Designing an antibody against a phage gp6-like head-tail connector protein

Target, the phage gp6-like head-tail connector protein from Microbulbifer: MIFDLALVKKQLIVDHSEEDEYIQSLCIAAEQAFNNYCSRTLFATDADLSGAPENAVLLTESIQLGAMVLVGSWYENREGGRKLPMPTRLLWDPYRWLNV

Starting Fv, with heavy (HC) and light (LC) chains each numbered sequentially: VH: EVQLVESGPALVKPTQTLTLTCSFSGFSLSTDDNGVSWIRQPPGKALEWLALILNVGPGDYITYSSSLKTRLTISKDTSKSQVVLTMTNMDPVDTATYYCARAVISEPVLQILLDLWGRGTLVTVSS VL: QPVLTQPPSASGTPGQRVTISCSGSSSIFGRFYLSWYQQVPGTAPKLLIYGNSNRPSGVPDRFSGSKSATSASLAISGLQSEDEADYYCAAFDTGRVPSWVFGGGTKLTVL

Predicted structure:
């Protein structure tokens, strides 16, 4: 899991562990959402990219913030809209892989 | 009508902590995709960005100028429609007019803008 | 850290067209939209141009903006004495850490 559960819980203002598995599942889904939206393969900030796919990208604060916005949106509304929040799109757009 | 007004001390002594308040109306940091940014301008010099607090759903995103990050803290009180900037260890070189401004995300051009600014408050750092 | 570079000054006479440049690295300039801010001396800045070329409501159409891979320009046609101000280009850099980057500003004098 690339996104830090403790950091995400802090952003959500969640101070208990009763929903940790659910929040972890949202973080994993947010990673997939980033990879799909950007056509990228996301890696942890300190990952070694030797042999990684051409579309590999290291985690940045901008990518992480976009994910936390998305996770927060899903946490507040478990039916969740299909559109990415505008702040998520703002932060992730520069990382989109342009394959012509 | 959207308005932002800066308030705080006009004079601060070296090493003291500066606390500035941005009081705003006409938008919300709890229900809108908005933020507040602090920018300063030393007399006769260029604009220098300090901090941003951006409403990103259940929480906020906060980012600081990299050169000043260790001295800055930004926070909000949505019930009072206020944003507070704290800057530690003030020095005479920090003498400037301090502005708060509304940050908005535009469409269809997906960009963040400082679309409305307060009138600014001059802070002088002197013995 | 990205830098936006502007000439420190520019000048023109009433009725002329003046351009103010803003330059930066191609890797950053090609990814971010530019905005321009006008600051009349003694007043707060105001948003003049966003999305490289769009004018907010209330900004006269004699102000226009453009951007290429490495530079942007603010053009002022039909120059007026009230256009004497400082002009700043800016971008919100969403690279590693989200932050605003401002140019150093250009002082426009109307002769």
């Amino acid at each position: 899991m690339i996104f830090d559960l403790a950091l995400v819980k802090k952003q959500l203002i969640v101070d208990h562990s009763e929903e940790d598995e659910y929040i972890q599942s949202l973080c994993i889904a947010a990673e997939q959402a980033f990879n799909n939206y950007c056509s990228r393969t996301l890696f942890a900030t300190d990952a070694d990219l030797s042999g990684a796919p051409e579309n590999a990208v290291l985690l940045t604060e901008s990518i992480q913030l976009g994910a936390m916005v998305l996770v927060g949106s899903w946490y507040e509304n478990r039916e969740g809209g299909r559109k990415l929040p505008m702040p998520t799109r703002l932060l992730w757009d520069p990382y989109r892989w342009l394959n012509v | 009508e959207v308005q932002l007004v800066e308030s705080g001390p006009a004079l601060v002594k070296p090493t003291q902590t500066l606390t500035l308040t941005c009081s705003f109306s006409g938008f919300s940091l709890s229900t809108d995709d908005n933020g507040v940014s602090w920018i300063r301008q030393p007399p006769g010099k260029a604009l220098e960005w300090l901090a941003l607090i951006l409403n990103v759903g259940p929480g906020d995103y906060i980012t600081y100028s990299s050169s000043l990050k260790t001295r800055l803290t930004i926070s909000k009180d949505t019930s009072k429609s206020q944003v507070v900037l704290t800057m530690t260890n003030m020095d005479p070189v920090d003498t400037a007019t301090y502005y708060c401004a509304r940050a908005v995300i535009s469409e269809p051009v997906l960009q963040i803008l400082l679309d409305l600014w307060g009138r600014g408050t001059l802070v002088t750092v002197s013995s | 850290q990205p830098v936006l570079t502007q000439p420190p000054s520019a000048s023109g006479t009433p009725g002329q067209r003046v351009t103010i440049s803003c330059s930066g690295s191609s890797s950053i300039f090609g990814r971010f939209y530019l905005s321009w801010y006008q600051q009349v001396p003694g007043t707060a800045p105001k948003l003049l141009i966003y999305g490289n070329s769009n004018r907010p409501s209330g900004v006269p159409d004699r102000f226009s903006g453009s951007k290429s891979a490495t530079s942007a320009s603010l053009a002022i046609s039909g120059l007026q004495s009230e256009d004497e101000a400082d002009y700043y280009c800016a971008a919100f850099d969403t690279g590693r850490v989200p932050s605003w980057v401002f140019g150093g500003g250009t002082k426009l004098t109307v002769l």

All structures and binding effects described here are predicted by a model, and none is an experimental measurement.

Trial 1. What does LC R96K + V97I do to the starting design? Result: The pair is predicted to be tolerated, with no real gain. In CDR-L3, Lys96 keeps arginine's backbone hydrogen bond to target Glu61 and adds one to Ser62, while Ile97 rests against Glu61 as valine did. Both swaps preserve side-chain character, and the starting design remains the current lead.

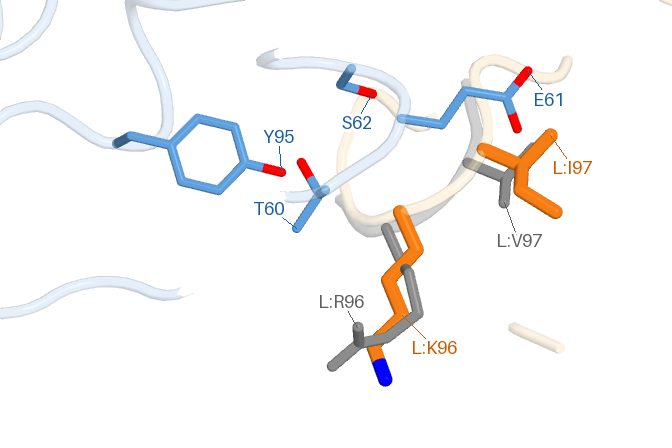
LC R96K + V97I near target Thr60, Glu61, Ser62 and Tyr95, with old side chains gray, new ones orange and target residues blue. In every panel, a dashed line is a polar contact in that particular model; the text counts only contacts that most of the models share.

Trial 2. How does HC D60E + LC R96S compare? Result: The calculation finds little difference, so neither swap is kept. In CDR-H2, Glu60 loses aspartate's backbone hydrogen bond to target Gln11. LC Ser96 still bonds to target Glu61 and now reaches Ser62, all through its backbone, which suggests that arginine's charge is dispensable.

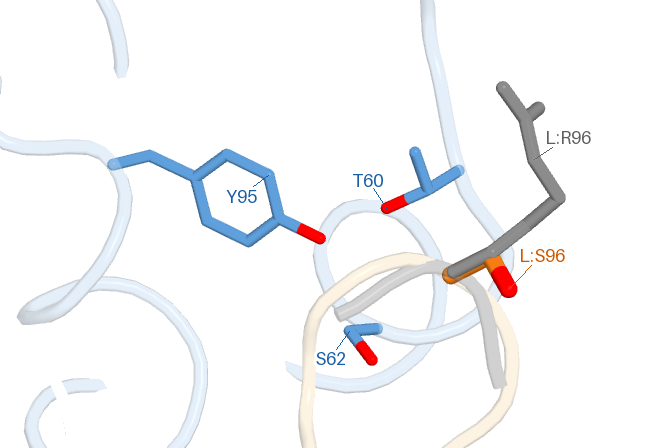
LC R96S beside target Thr60, Ser62 and Tyr95.

Trial 3. What follows from HC Q111E + LC T94V? Result: This variant is expected to be a weaker binder and is dropped. HC Gln111, in CDR-H3, only grazed target Leu90, whereas LC Thr94 lay against Leu91 and bonded through its backbone to Ser62 and Tyr95. The variant has no reliable placement, so the cause could be the added charge, the lost hydroxyl or both.

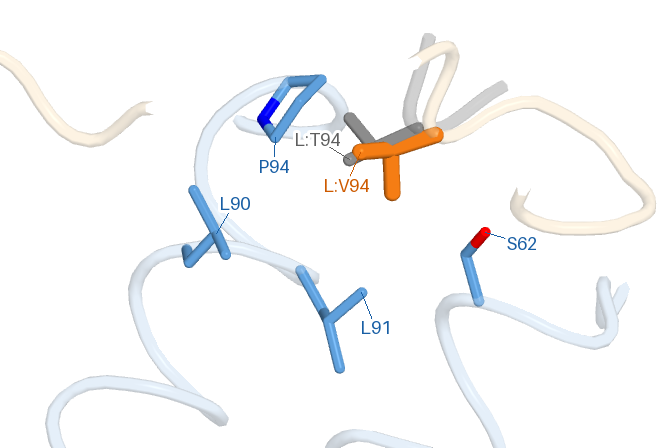
LC T94V with target Ser62, Leu90, Leu91 and Pro94.

Trial 4. How does HC Y61E + LC T94Q fare? Result: The calculation disfavors it, and the current lead stands. HC Tyr61 covered target Leu65, a nonpolar partner poorly suited to glutamate, and glutamine lengthens the side chain at LC 94. Either could matter, but the new contacts are uncertain.

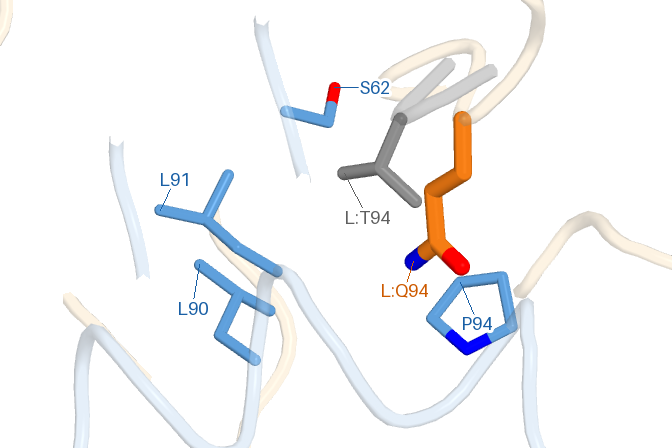
LC T94Q overlaid on the earlier design's pose, near target Ser62, Leu90, Leu91 and Pro94.

Trial 5. What is the effect of HC V56T + LC R96G? Result: The pair is predicted to improve binding and becomes the current lead. HC Thr56, similar to valine in shape, retains contact with target Val69 and Pro87. LC Gly96 shifts its backbone bonding from target Glu61 to Ser62, while LC Gly95 loses its bond to target Tyr95. Glycine may let the loop settle more easily, but Ser96 also reached Ser62 without an overall gain, and neither swap can be credited alone.

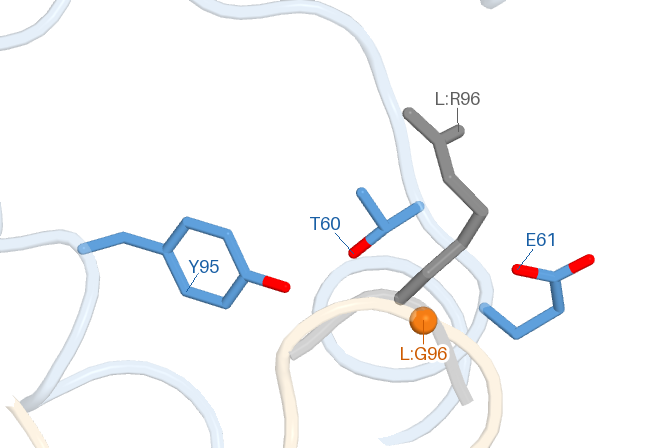
LC R96G near target Thr60, Glu61 and Tyr95.

Trial 6. What happens with LC G96L? Result: By the model, this variant is less likely to bind, and glycine stays. Gly96 bonded to target Ser62, whereas the leucine variant cannot be placed with confidence. Arginine and lysine were accommodated in earlier designs, so leucine's branched, nonpolar character may matter more than its size.

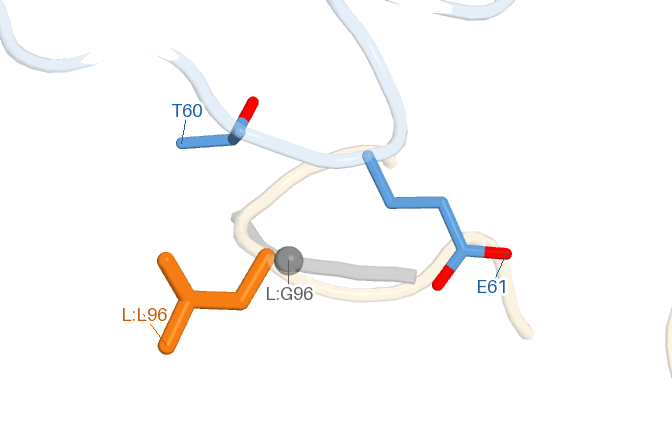
LC G96L beside target Thr60 and Glu61.

Trial 7. Where does HC D32E + LC G95L leave the design? Result: Predicted binding is essentially unchanged, and so is the current lead. Neither acidic residue at HC 32, in CDR-H1, engages the target consistently. LC Leu95 settles against target Pro94 and Tyr95, where glycine made scant contact, and HC Leu110 and LC Phe92 gain contact with target Leu90. These additions bring no net advantage, for reasons the contacts do not reveal.

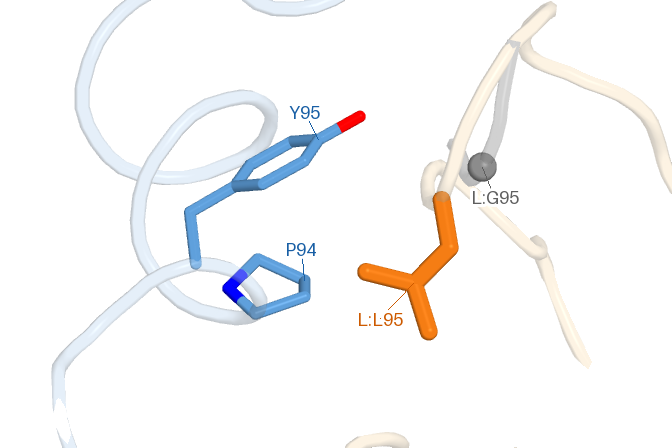
LC G95L with target Pro94 and Tyr95.

Trial 8. What comes of HC Y61D + LC T94R? Result: The pair is predicted to be severely damaging and is discarded. No dependable complex emerges. Aspartate removes the HC ring that met target Leu65, and arginine puts a long, charged side chain where LC Thr94 bonded to target Ser62 and Tyr95. Both changes could contribute.

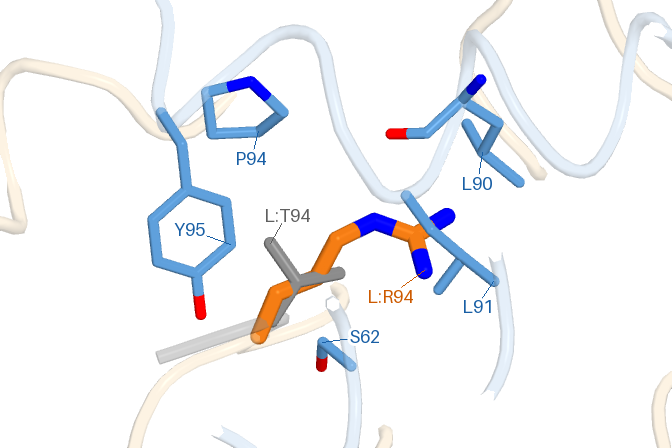
LC T94R superimposed on the earlier design's pose, near target Ser62, Leu90, Leu91, Pro94 and Tyr95.

Trial 9. How does LC P98I perform? Result: A much weaker binder is expected, so proline is retained. Pro98 sat against target Ser62, Leu65 and Leu91, while the variant's position is unresolved. Isoleucine is also nonpolar, which suggests that proline's compact ring or its restraint of the CDR-L3 backbone is what counts.

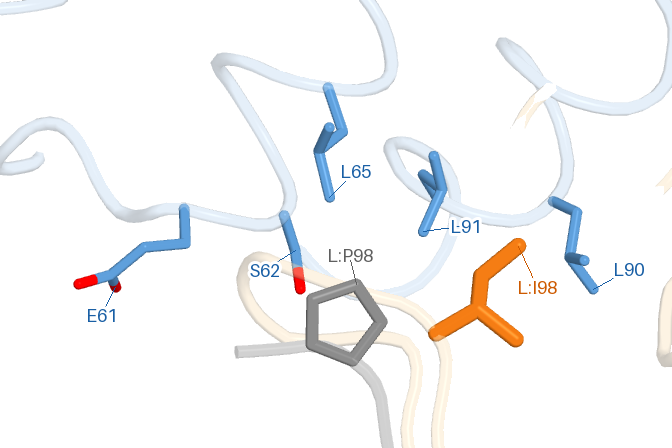
LC P98I laid over the earlier design's pose, with target Glu61, Ser62, Leu65, Leu90 and Leu91.

Trial 10. What does HC D33E change? Result: The swap is predicted to be neutral and is not carried forward. In CDR-H1, Asp33 brushed target Met86, and the longer glutamate reaches Pro87. Neither nonpolar residue offers a partner for the charge, which may be why extra reach brings little.

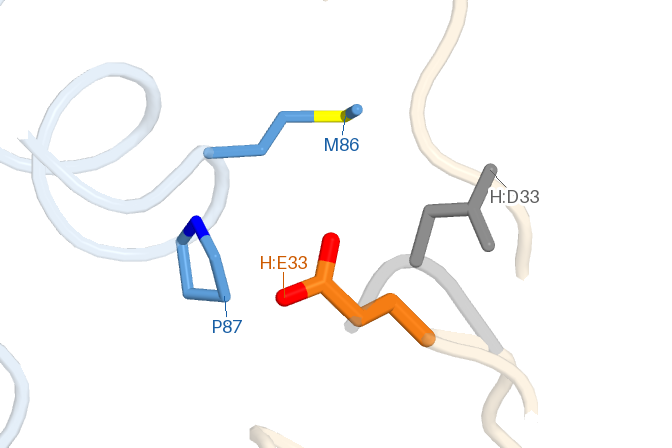
HC D33E beside target Met86 and Pro87.

Trial 11. What is the outcome of HC L110F + LC F92I? Result: The calculation strongly disfavors the pair, leaving the current lead in place. HC Leu110 leaned on target Arg89 and Asp93, and LC Phe92 lightly touched Leu90 and Leu91. Adding a ring to CDR-H3 and removing one from CDR-L3 may disturb either loop, but without a trustworthy structure the cause stays open.

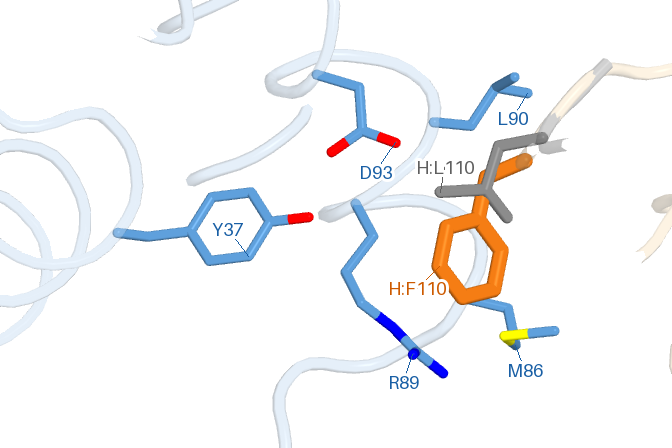
HC L110F near target Tyr37, Met86, Arg89, Leu90 and Asp93.

Trial 12. What does LC T94Y do on its own? Result: It is predicted to impair binding greatly, so threonine stays. Thr94 bonded through its backbone to target Ser62 and Tyr95, and the variant yields no credible arrangement. This single swap shows that the position is sensitive in the model. Variants containing valine, glutamine or arginine here also lost ground, hinting that small size and a hydroxyl may both matter.

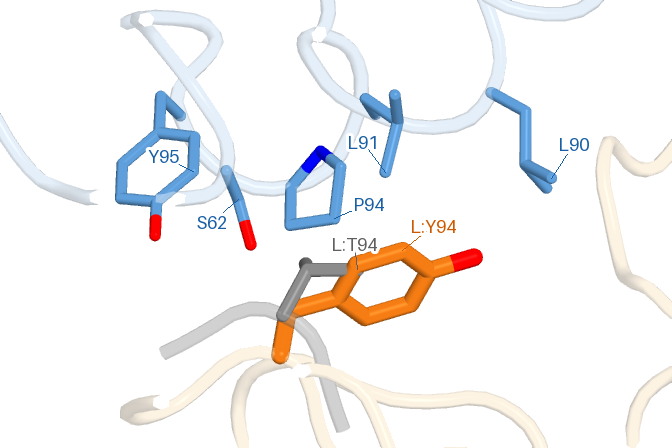
LC T94Y with target Ser62, Leu90, Leu91, Pro94 and Tyr95.

Trial 13. How does the design respond to HC G59F? Result: It is expected to be a much stronger binder and takes over as the current lead. In CDR-H2, glycine scarcely reached target Gln11, but phenylalanine nestles against Gln11, Leu12, Leu65, Met68 and Val69, and neighboring HC Pro58 gains contact with Val69. Covering this largely hydrophobic patch probably outweighs losing the bond from HC Asp60 to target Gln11 and the contact of LC Pro98 with target Leu91.

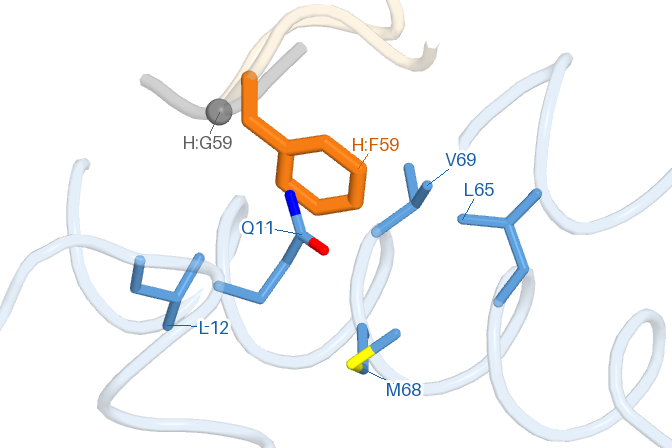
HC G59F with target Gln11, Leu12, Leu65, Met68 and Val69.

Trial 14. What follows from HC F59I + LC G96E? Result: The model makes this variant far less likely to bind, and both swaps are dropped. HC Ile59 keeps target Gln11, Met68 and Val69 but misses Leu12 and Leu65. LC Glu96 moves its backbone bonding from target Ser62 to Glu61, bringing like charges near each other. LC Gly95 regains its bond to target Tyr95, but LC Val97 leaves target Glu61 and HC Leu110 leaves Asp93. Poorer coverage, repulsion or both may be responsible.

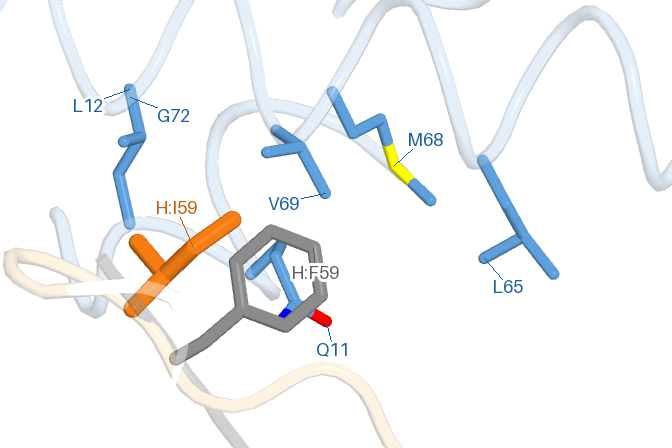
HC F59I with target Gln11, Leu12, Leu65, Met68, Val69 and Gly72.

Trial 15. How does HC D33N + LC Y33K compare? Result: The pair is predicted to be advantageous and becomes the current lead. HC Asn33 keeps aspartate's contact with target Pro87 and adds Met86, a nonpolar surface that may prefer an uncharged neighbor. LC 33, in CDR-L1, has no consistent target contact before or after. HC Leu110 trades target Asp93 for Leu90, and LC Arg31 gains target Pro94. Each swap's share is unknown.

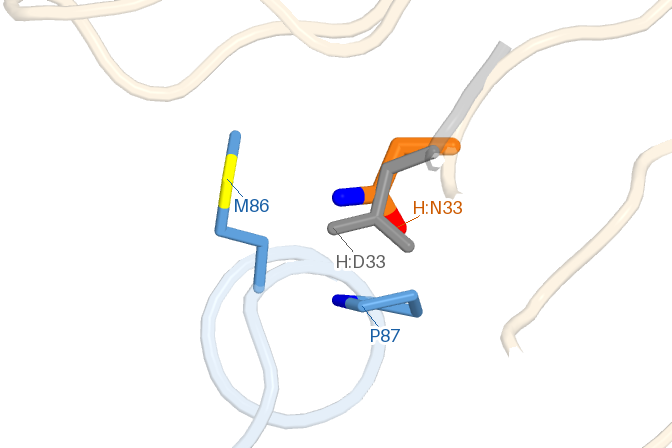
HC D33N beside target Met86 and Pro87.

The best design overall carries HC D33N + V56T + G59F and LC Y33K + R96G. Its interface is modelled with confidence, and it is predicted to bind far better than the starting design.

Final sequence: VH: EVQLVESGPALVKPTQTLTLTCSFSGFSLSTDNNGVSWIRQPPGKALEWLALILNTGPFDYITYSSSLKTRLTISKDTSKSQVVLTMTNMDPVDTATYYCARAVISEPVLQILLDLWGRGTLVTVSS VL: QPVLTQPPSASGTPGQRVTISCSGSSSIFGRFKLSWYQQVPGTAPKLLIYGNSNRPSGVPDRFSGSKSATSASLAISGLQSEDEADYYCAAFDTGGVPSWVFGGGTKLTVL

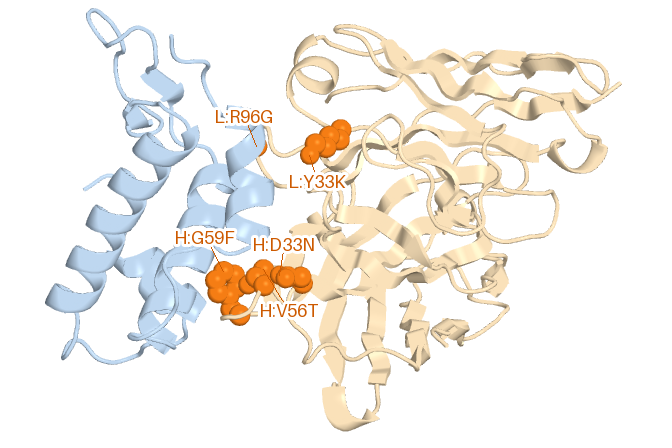
The whole final complex, with the target pale blue, the binder pale orange and side chains that differ from the start as orange spheres.

The predictions favor covering the target's nonpolar helical surface. The clearest preference is for phenylalanine at HC 59, against target Leu12, Leu65, Met68 and Val69, supported by HC Thr56, Pro58 and Tyr61. Around target Met86, Pro87 and Leu90, the favored design uses aliphatic HC Ile105, Leu110 and Ile112, with neutral HC Asn33 alongside. Near target Glu61, Ser62 and Tyr95, the calculations favor a compact CDR-L3, with LC Thr94 and Gly96 making backbone hydrogen bonds and Pro98 retained.

They argue against tyrosine at LC 94, leucine at LC 96 and isoleucine at LC 98. Acidic residues at HC 61, HC 111 or LC 96, isoleucine at HC 59 or LC 92, phenylalanine at HC 110 and the other LC 94 replacements also warrant caution, although these were tried only in pairs.